# Nanobody variants against a BrnT family toxin

The target is a BrnT family toxin from the Microgenomates group.

Target sequence: MTVIKSLVWDDWNIDHIARHNVNPEEVEWVCSTRNVFAKGKQGTYKVIGQTQSGRYLTVIVAPRGRGWFYPVTARDSDKKEKRNVKNKIRT

Starting nanobody, numbered sequentially rather than by an antibody scheme: EVQLVESGGGLVQAGGSLGLSCSASGLTSRPQYMGWYRQAPGKQREFVARISIFGFPVYADTVKGRFTISRDNAKNTVYLQMNSLKPEDTAVYYCSSEVDPYDEYWGQGTLVTVSS

Predicted starting complex, target first:
């Protein structure tokens, strides 16, 4: 069961994540499957998980109400983030 | 005016297949998600499947492996292919279209009856 129901996409966030070689399908997968959902800075949240291909992504999302979130950015996860998701998802 | 029209409902034998479609007209923006919900008599409406604007599907556990959702973005049309149907799939199936958190539209529903 995930916290995120739906994502809001516009030209800006699609282009922004593309700068990190991330596409919306990868973000949709991470947000809708097993992930770590944690509080981030200034009202944002971190979503850490694996894409269908096994790539570890960290997605920063801002809430938009009614379970909708806006992906602000997405990047490959760092080593600490990978360890965190491996430990929590396996349990 | 926004209208969602479902079609393809009907009577089918258990183990059979049925395809539903839903066309949305009057939308000002392409929906972020289109989907299907269902409601059996005396029960709450339940999620069946949805598909994102990029074609990423999500299914309810009860239908995974049996149902396939797809969409045609040019026509603002969503489809639901239902295989291996069971009597418990009997319900009114509703199409949904979600542009953003506050612009959500629903069809009138199409009845699917699965007989044993």
């Amino acid at each position: 069961m995930t916290v995120i129901k739906s994502l809001v996409w516009d030209d800006w966030n699609i282009d922004h994540i593309a700068r990190h070689n991330v596409n919306p399908e990868e973000v949709e997968w991470v947000c809708s499957t097993r992930n770590v959902f944690a509080k981030g800075k200034q009202g944002t949240y971190k979503v850490i998980g694996q894409t269908q291909s096994g790539r570890y992504l960290t997605v920063i999302v801002a809430p938009r109400g009614r379970g909708w979130f806006y992906p602000v950015t997405a990047r490959d996860s760092d080593k600490k983030e990978k360890r965190n998701v491996k430990n929590k998802i396996r349990t | 005016e926004v209208q969602l029209v479902e079609s393809g409902g009907g009577l089918v034998q258990a183990g059979g297949s049925l395809g539903l479609s839903c066309s949305a007209s009057g939308l000002t923006s392409r929906p972020q998600y289109m989907g299907w919900y269902r409601q059996a008599p005396g029960k709450q409406r339940e999620f069946v499947a949805r598909i994102s604007i990029f074609g990423f599907p999500v299914y309810a556990d009860t239908v995974k492996g049996r149902f396939t959702i797809s969409r045609d973005n040019a026509k603002n049309t969503v489809y639901l292919q239902m295989n291996s149907l069971k009597p418990e799939d009997t319900a009114v199936y509703y199409c949904s279209s979600e542009v953003d958190p506050y612009d959500e539209y629903w069809g009138q529903g199409t009845l699917v009856t699965v007989s044993s």

Every structure and outcome here reflects a computational prediction of the interface, not a laboratory measurement.

## CDR3 and the helix-facing side of CDR2

The first variant carried V99L in the binder's CDR3, where Val99 only grazed target Trp68. The change seemed to help predicted binding, and the variant became the baseline, the design to beat. Leu99 made no lasting contact with the target, so the contacts did not explain the gain.

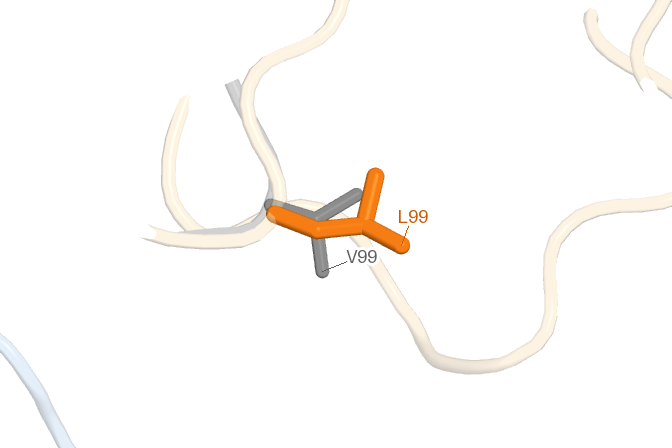
V99L, with the old side chain gray and the new one orange; target residues, blue in these close-ups, are too distant to appear here. Dashes in these pictures mark polar contacts in a single prediction; some don't hold up in repeat predictions, and the text doesn't count them.

F56M replaced a CDR2 ring that lay against target Glu28 and Trp29, both helical residues. Predicted binding improved, and the change was kept. Met56 held the same partners, binder Ser52 replaced binder Tyr33 in hydrogen bonding to Glu28, and binder Phe54 reached target Glu25. A flexible side chain may have let the loop settle better against the helix.

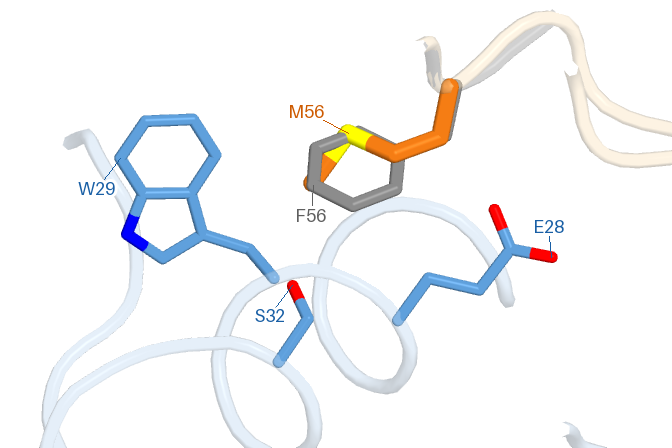
F56M beside target Glu28, Trp29 and Ser32.

D103E lengthened a CDR3 acid that had no persistent target partner. Set against the baseline, the variant was predicted to bind better and was adopted. Glu103 found no partner either, leaving the reason unclear.

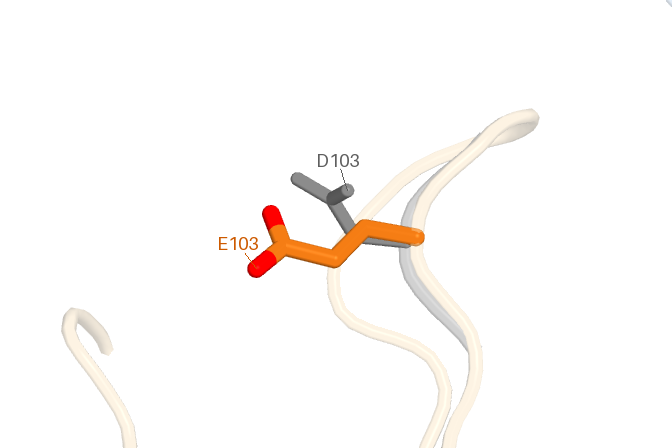
D103E, with no target residue near enough to draw.

I53V shortened a CDR2 side chain that brushed target Trp9. By the model's reckoning this was a weaker binder, and Ile53 stayed. Val53 fell out of contact and binder Phe54 lost target Glu28, suggesting that bulk here helped position the loop.

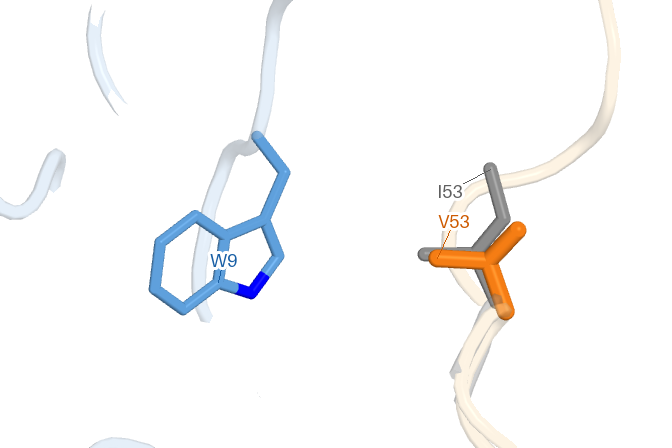
I53V beside target Trp9.

M56Y put a ring back where binder Met56 met target Glu28 and Trp29. The predicted advantage went to the baseline, by a wide margin. Tyr56 kept both partners and added a hydrogen bond to target Ser32, but Glu28 switched its hydrogen bond from binder Ser52 back to binder Tyr33. Both aromatics thus gave the same arrangement, which apparently suited the helix less well despite tyrosine's added bond.

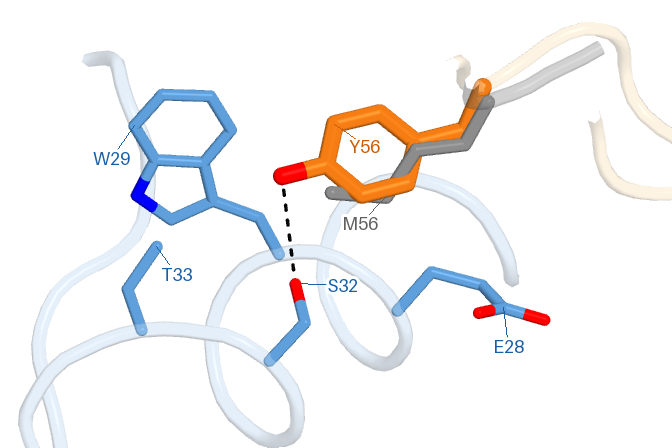
M56Y with target Glu28, Trp29, Ser32 and Thr33.

## Around target Trp9, Trp68 and the N-terminal strand

Q32Y and F54H came together. In CDR1, Gln32 had rested on target Val8 and Trp68 and hydrogen bonded to the Trp9 backbone; in CDR2, Phe54 had covered target Trp9, Ile14, Pro24, Glu25 and Glu28. The pair yielded a much looser predicted binder and was dropped. The model could not place it reliably, and neither change could be blamed alone.

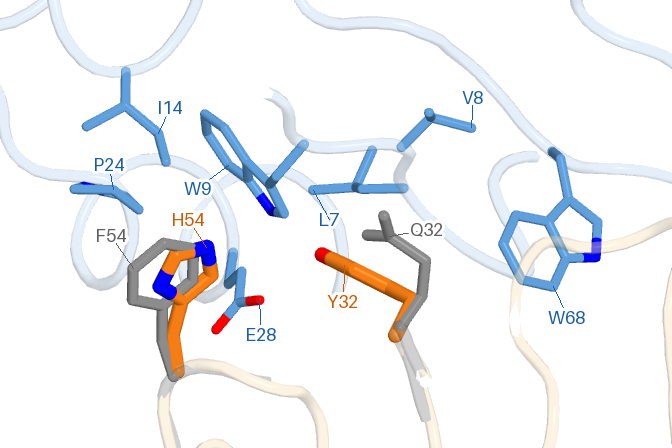
Q32Y and F54H laid onto the earlier design's pose, with target Leu7, Val8, Trp9, Ile14, Pro24, Glu28 and Trp68.

D100T changed a CDR3 residue at the fringe of target Trp68. It appeared to hurt predicted binding badly and was discarded. Thr100 skimmed Trp68 as before, while binder Phe54 lost target Glu28. That seemed too little to explain the drop; perhaps a β-branched residue strained the loop.

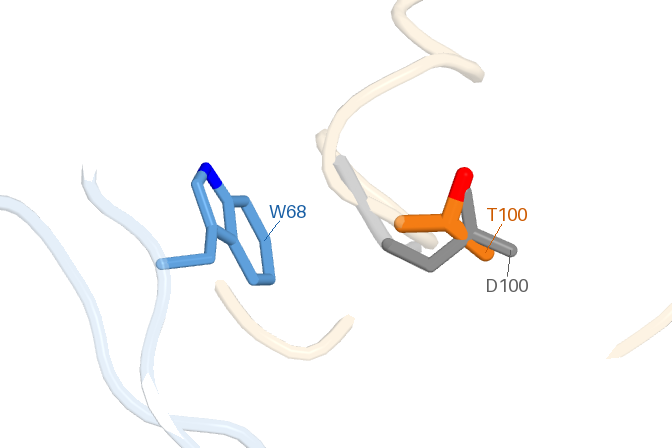
D100T beside target Trp68.

F54R swapped the binder's ring over target Trp9, Ile14, Pro24, Glu25 and Glu28 for a cation. Predicted binding deteriorated sharply, so Phe54 remained. No trustworthy binding geometry emerged. Despite the nearby glutamates, the hydrophobic core of this patch was probably a poor home for a charge.

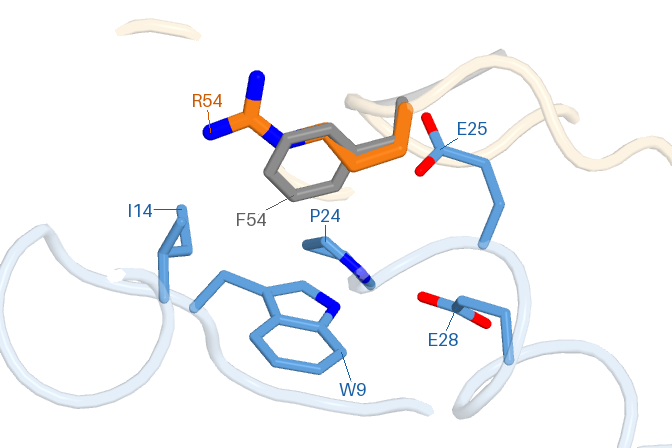
F54R with target Trp9, Ile14, Pro24, Glu25 and Glu28.

R50V removed the CDR2 arginine that hydrogen bonded to target Ser6 and the backbone of target Lys5. Compared with the baseline, its computed binding was far inferior, and it was rejected. Its position on the target was uncertain. Valine has neither the reach nor the side-chain donors for those bonds, which likely anchored the binder.

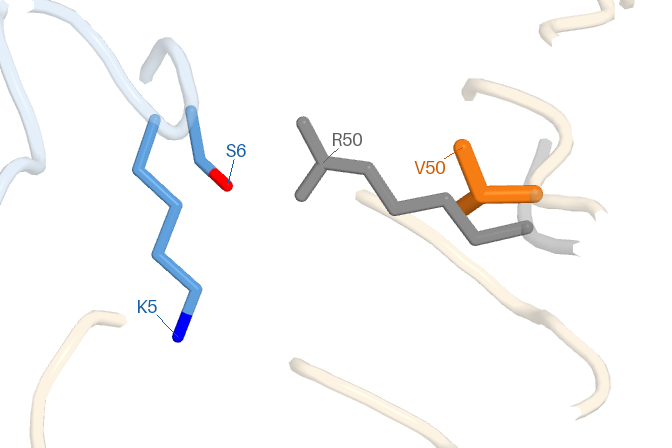
R50V with target Lys5 and Ser6.

Q32N shortened the binder amide that touched target Val8 and Trp68 and bonded to the Trp9 backbone. The model judged it a much weaker binder, and Gln32 stayed. Asn32 kept the bond and Trp68 but lost Val8. Target Glu28 also traded binder Ser52 for Tyr33 and lost binder Phe54. Keeping the bond with a shorter side chain may have pulled the interface out of register.

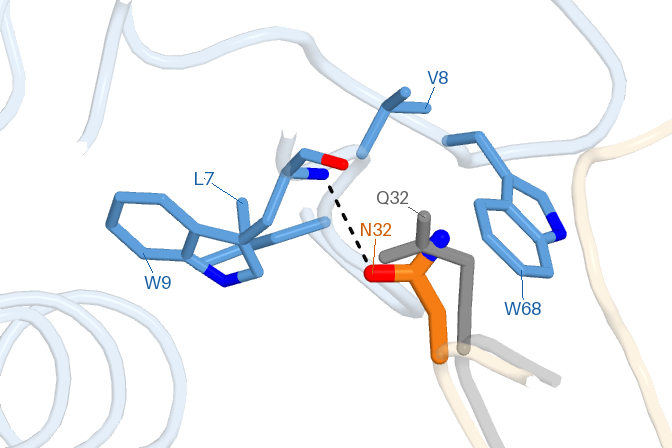
Q32N with target Leu7, Val8, Trp9 and Trp68.

I53L moved the branch point of the binder side chain that brushed target Trp9. The predicted advantage went to the variant, which became the baseline. Leu53 touched Trp9 just as lightly, so contacts offered no explanation. Given the valine result, the loop may have preferred a larger residue without β-branching.

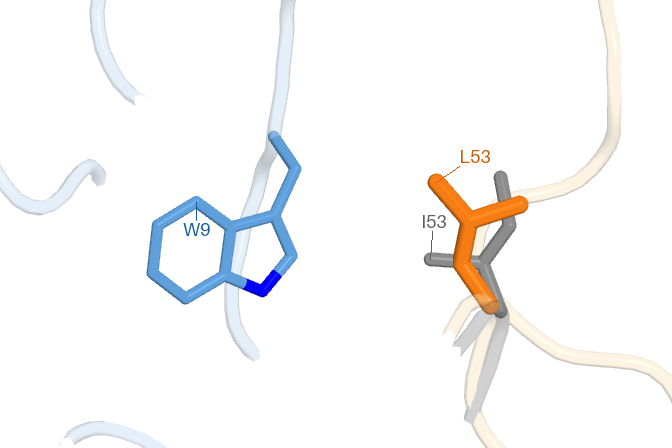
I53L beside target Trp9.

## The aromatic side chains of the binding loops

Y102D replaced the CDR3 ring that leaned on Arg66, in a target loop. It produced a looser predicted binder and was set aside. Asp102 did form a salt bridge with Arg66, but a likely exposed ion pair may be worth less than a ring lying against arginine.

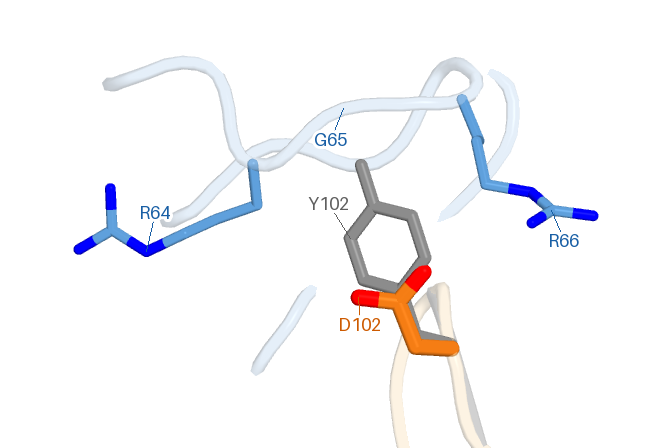
Y102D with target Arg64, Gly65 and Arg66.

F54Y added a hydroxyl to the binder ring then contacting target Trp9, Ile14, Pro24 and Glu25. It seemed very damaging to predicted binding and was not kept. Tyr54 retained all but Glu25, and binder Ser52 lost its bond to target Glu28. As with arginine, the patch apparently resisted added size or polarity.

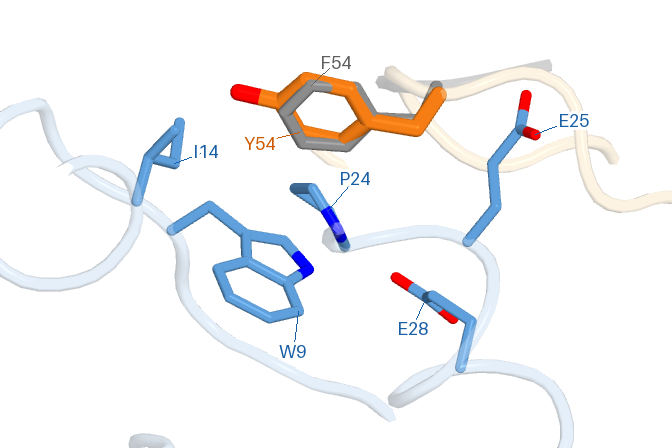
F54Y with target Trp9, Ile14, Pro24, Glu25 and Glu28.

Y33N shrank the CDR1 residue that lay against target Ser6 and Trp68 and hydrogen bonded to the Leu7 backbone. Predicted binding declined, and the baseline stood. Asn33 bonded to Ser6 but reached neither Leu7 nor Trp68, and binder Arg50 lost its bonds to target Lys5 and Ser6. Tyrosine probably helped organize this whole strand contact.

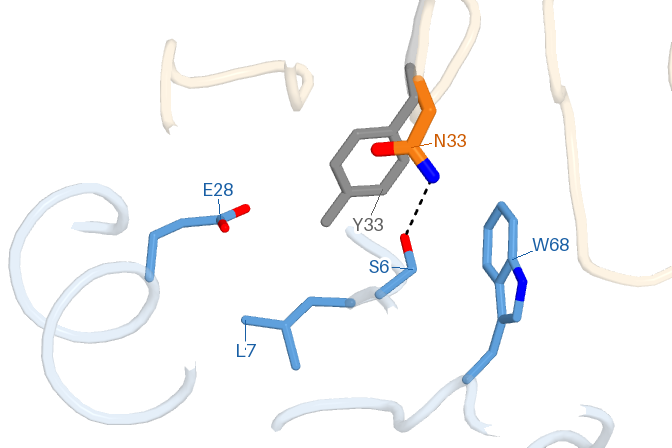
Y33N with target Ser6, Leu7, Glu28 and Trp68.

Y33R and Y102I together replaced the binder tyrosines facing target Ser6, Leu7 and Trp68 on one side and target Arg66 on the other. Modelled binding was far inferior to the baseline's, and neither was kept. Arg33 retained Ser6 and Trp68 but bonded to the target Lys5 backbone instead of Leu7, while binder Arg50 again lost its bonds. Ile102 had no stable partner. The two arginines may have competed, though either change could have driven the loss.

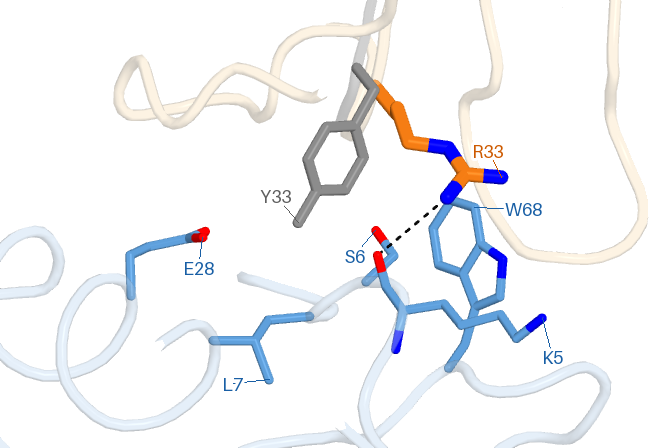
Y33R with target Lys5, Ser6, Leu7, Glu28 and Trp68.

## The CDR3 tip and the flanks of CDR2

L99V restored the original valine where binder Leu99 now grazed target Trp68. By the model's estimate it bound more weakly, so leucine stayed. Val99 grazed Trp68 too. The result agreed with the first variant and hinted at an effect on loop shape.

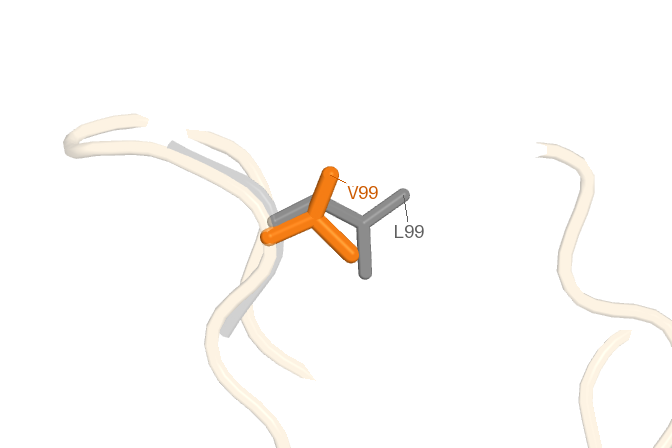
L99V, with no target residue close enough to show.

Y102Q put a neutral amide in place of the binder ring against target Arg66. The prediction favored the baseline, which was retained. Gln102 left Arg66 and only skimmed target Arg64, supporting the idea that the ring's broad face mattered.

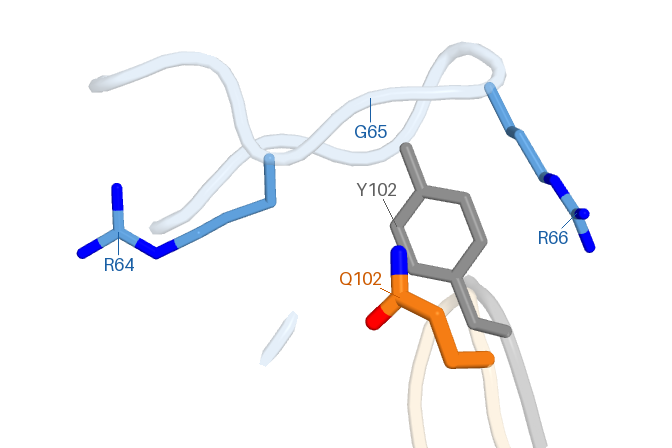
Y102Q with target Arg64, Gly65 and Arg66.

V58E and D100G were combined: Val58 in CDR2 had no regular target contact, and Asp100 in CDR3 lightly touched target Trp68. The pair yielded a tighter predicted binder and became the baseline. Glu58 stayed clear of the target and Gly100 remained marginal, so contacts did not explain it. Glycine might have relaxed a loop that disliked threonine, but the credit could not be divided.

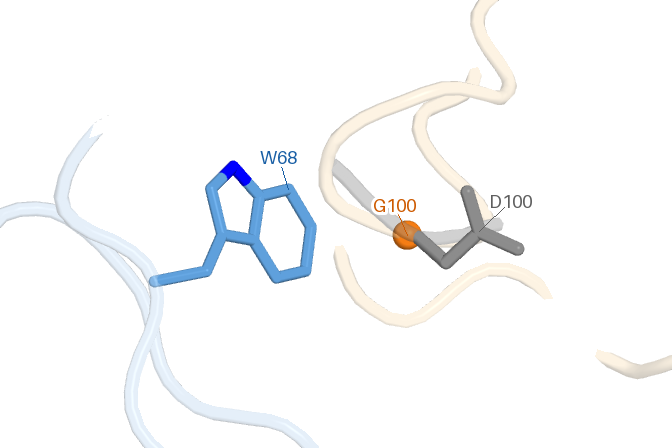
D100G beside target Trp68.

S52R enlarged the CDR2 serine that hydrogen bonded to target Glu28. It appeared to harm predicted binding severely, and Ser52 was retained. Arg52 lay against Glu28 and formed a salt bridge with it, but binder Met56 lost both Glu28 and target Trp29. The long side chain probably crowded methionine off the helix.

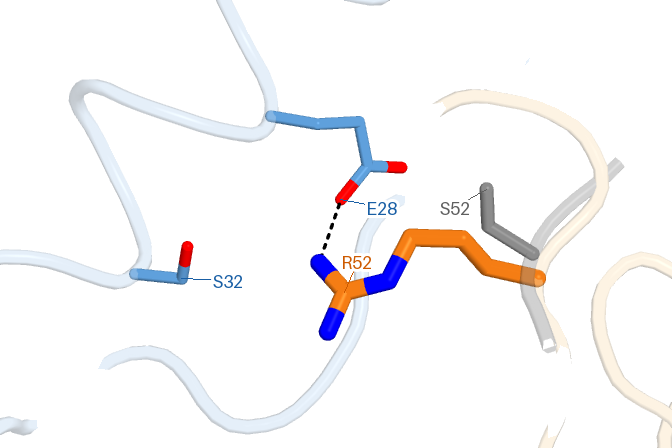
S52R with target Glu28 and Ser32.

## The whole interface

The best design was the V58E and D100G variant, which also carried I53L, F56M, V99L and D103E. It was predicted to bind far better than the starting nanobody, with a confidently modelled interface.

Final sequence: EVQLVESGGGLVQAGGSLGLSCSASGLTSRPQYMGWYRQAPGKQREFVARISLFGMPEYADTVKGRFTISRDNAKNTVYLQMNSLKPEDTAVYYCSSELGPYEEYWGQGTLVTVSS

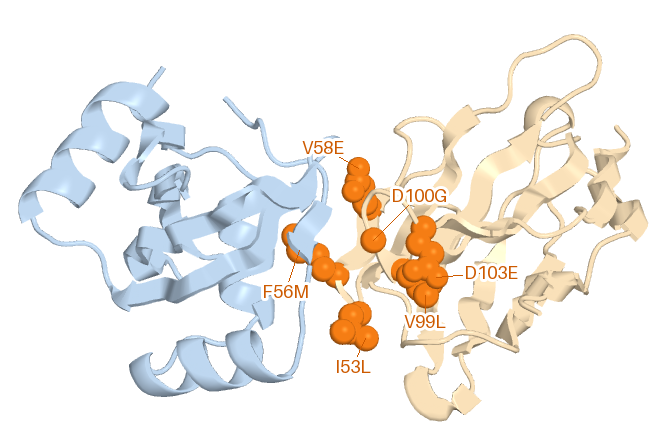
The final complex, with the target pale blue, the binder pale orange and side chains that differ from the start as orange spheres.

Along the target's N-terminal strand, the predictions favor long side chains that reach its backbone: binder Arg50 to Lys5, Tyr33 to Leu7 and Gln32 to Trp9. Binder Gln32, Tyr33, Glu98 and Pro101 also surround target Trp68, though the last two were never varied.

On the helical side, they favor an unadorned phenylalanine at binder position 54 over target Trp9, Ile14, Pro24 and Glu25, a small hydrogen-bonding serine at 52 for target Glu28, and a flexible methionine at 56 against Glu28 and Trp29. In CDR3, they favor tyrosine at 102 against target Arg66. At the periphery, leucine at 53 and 99, glutamate at 103, and Glu58 together with Gly100 were preferred for reasons the contacts did not reveal.

The predictions argue against shortening the residues that grip the strand, adding polarity at 54, placing a ring at 56, or using threonine at 100. They also discourage trading packing for a salt bridge, which lowered predicted binding at both 52 and 102.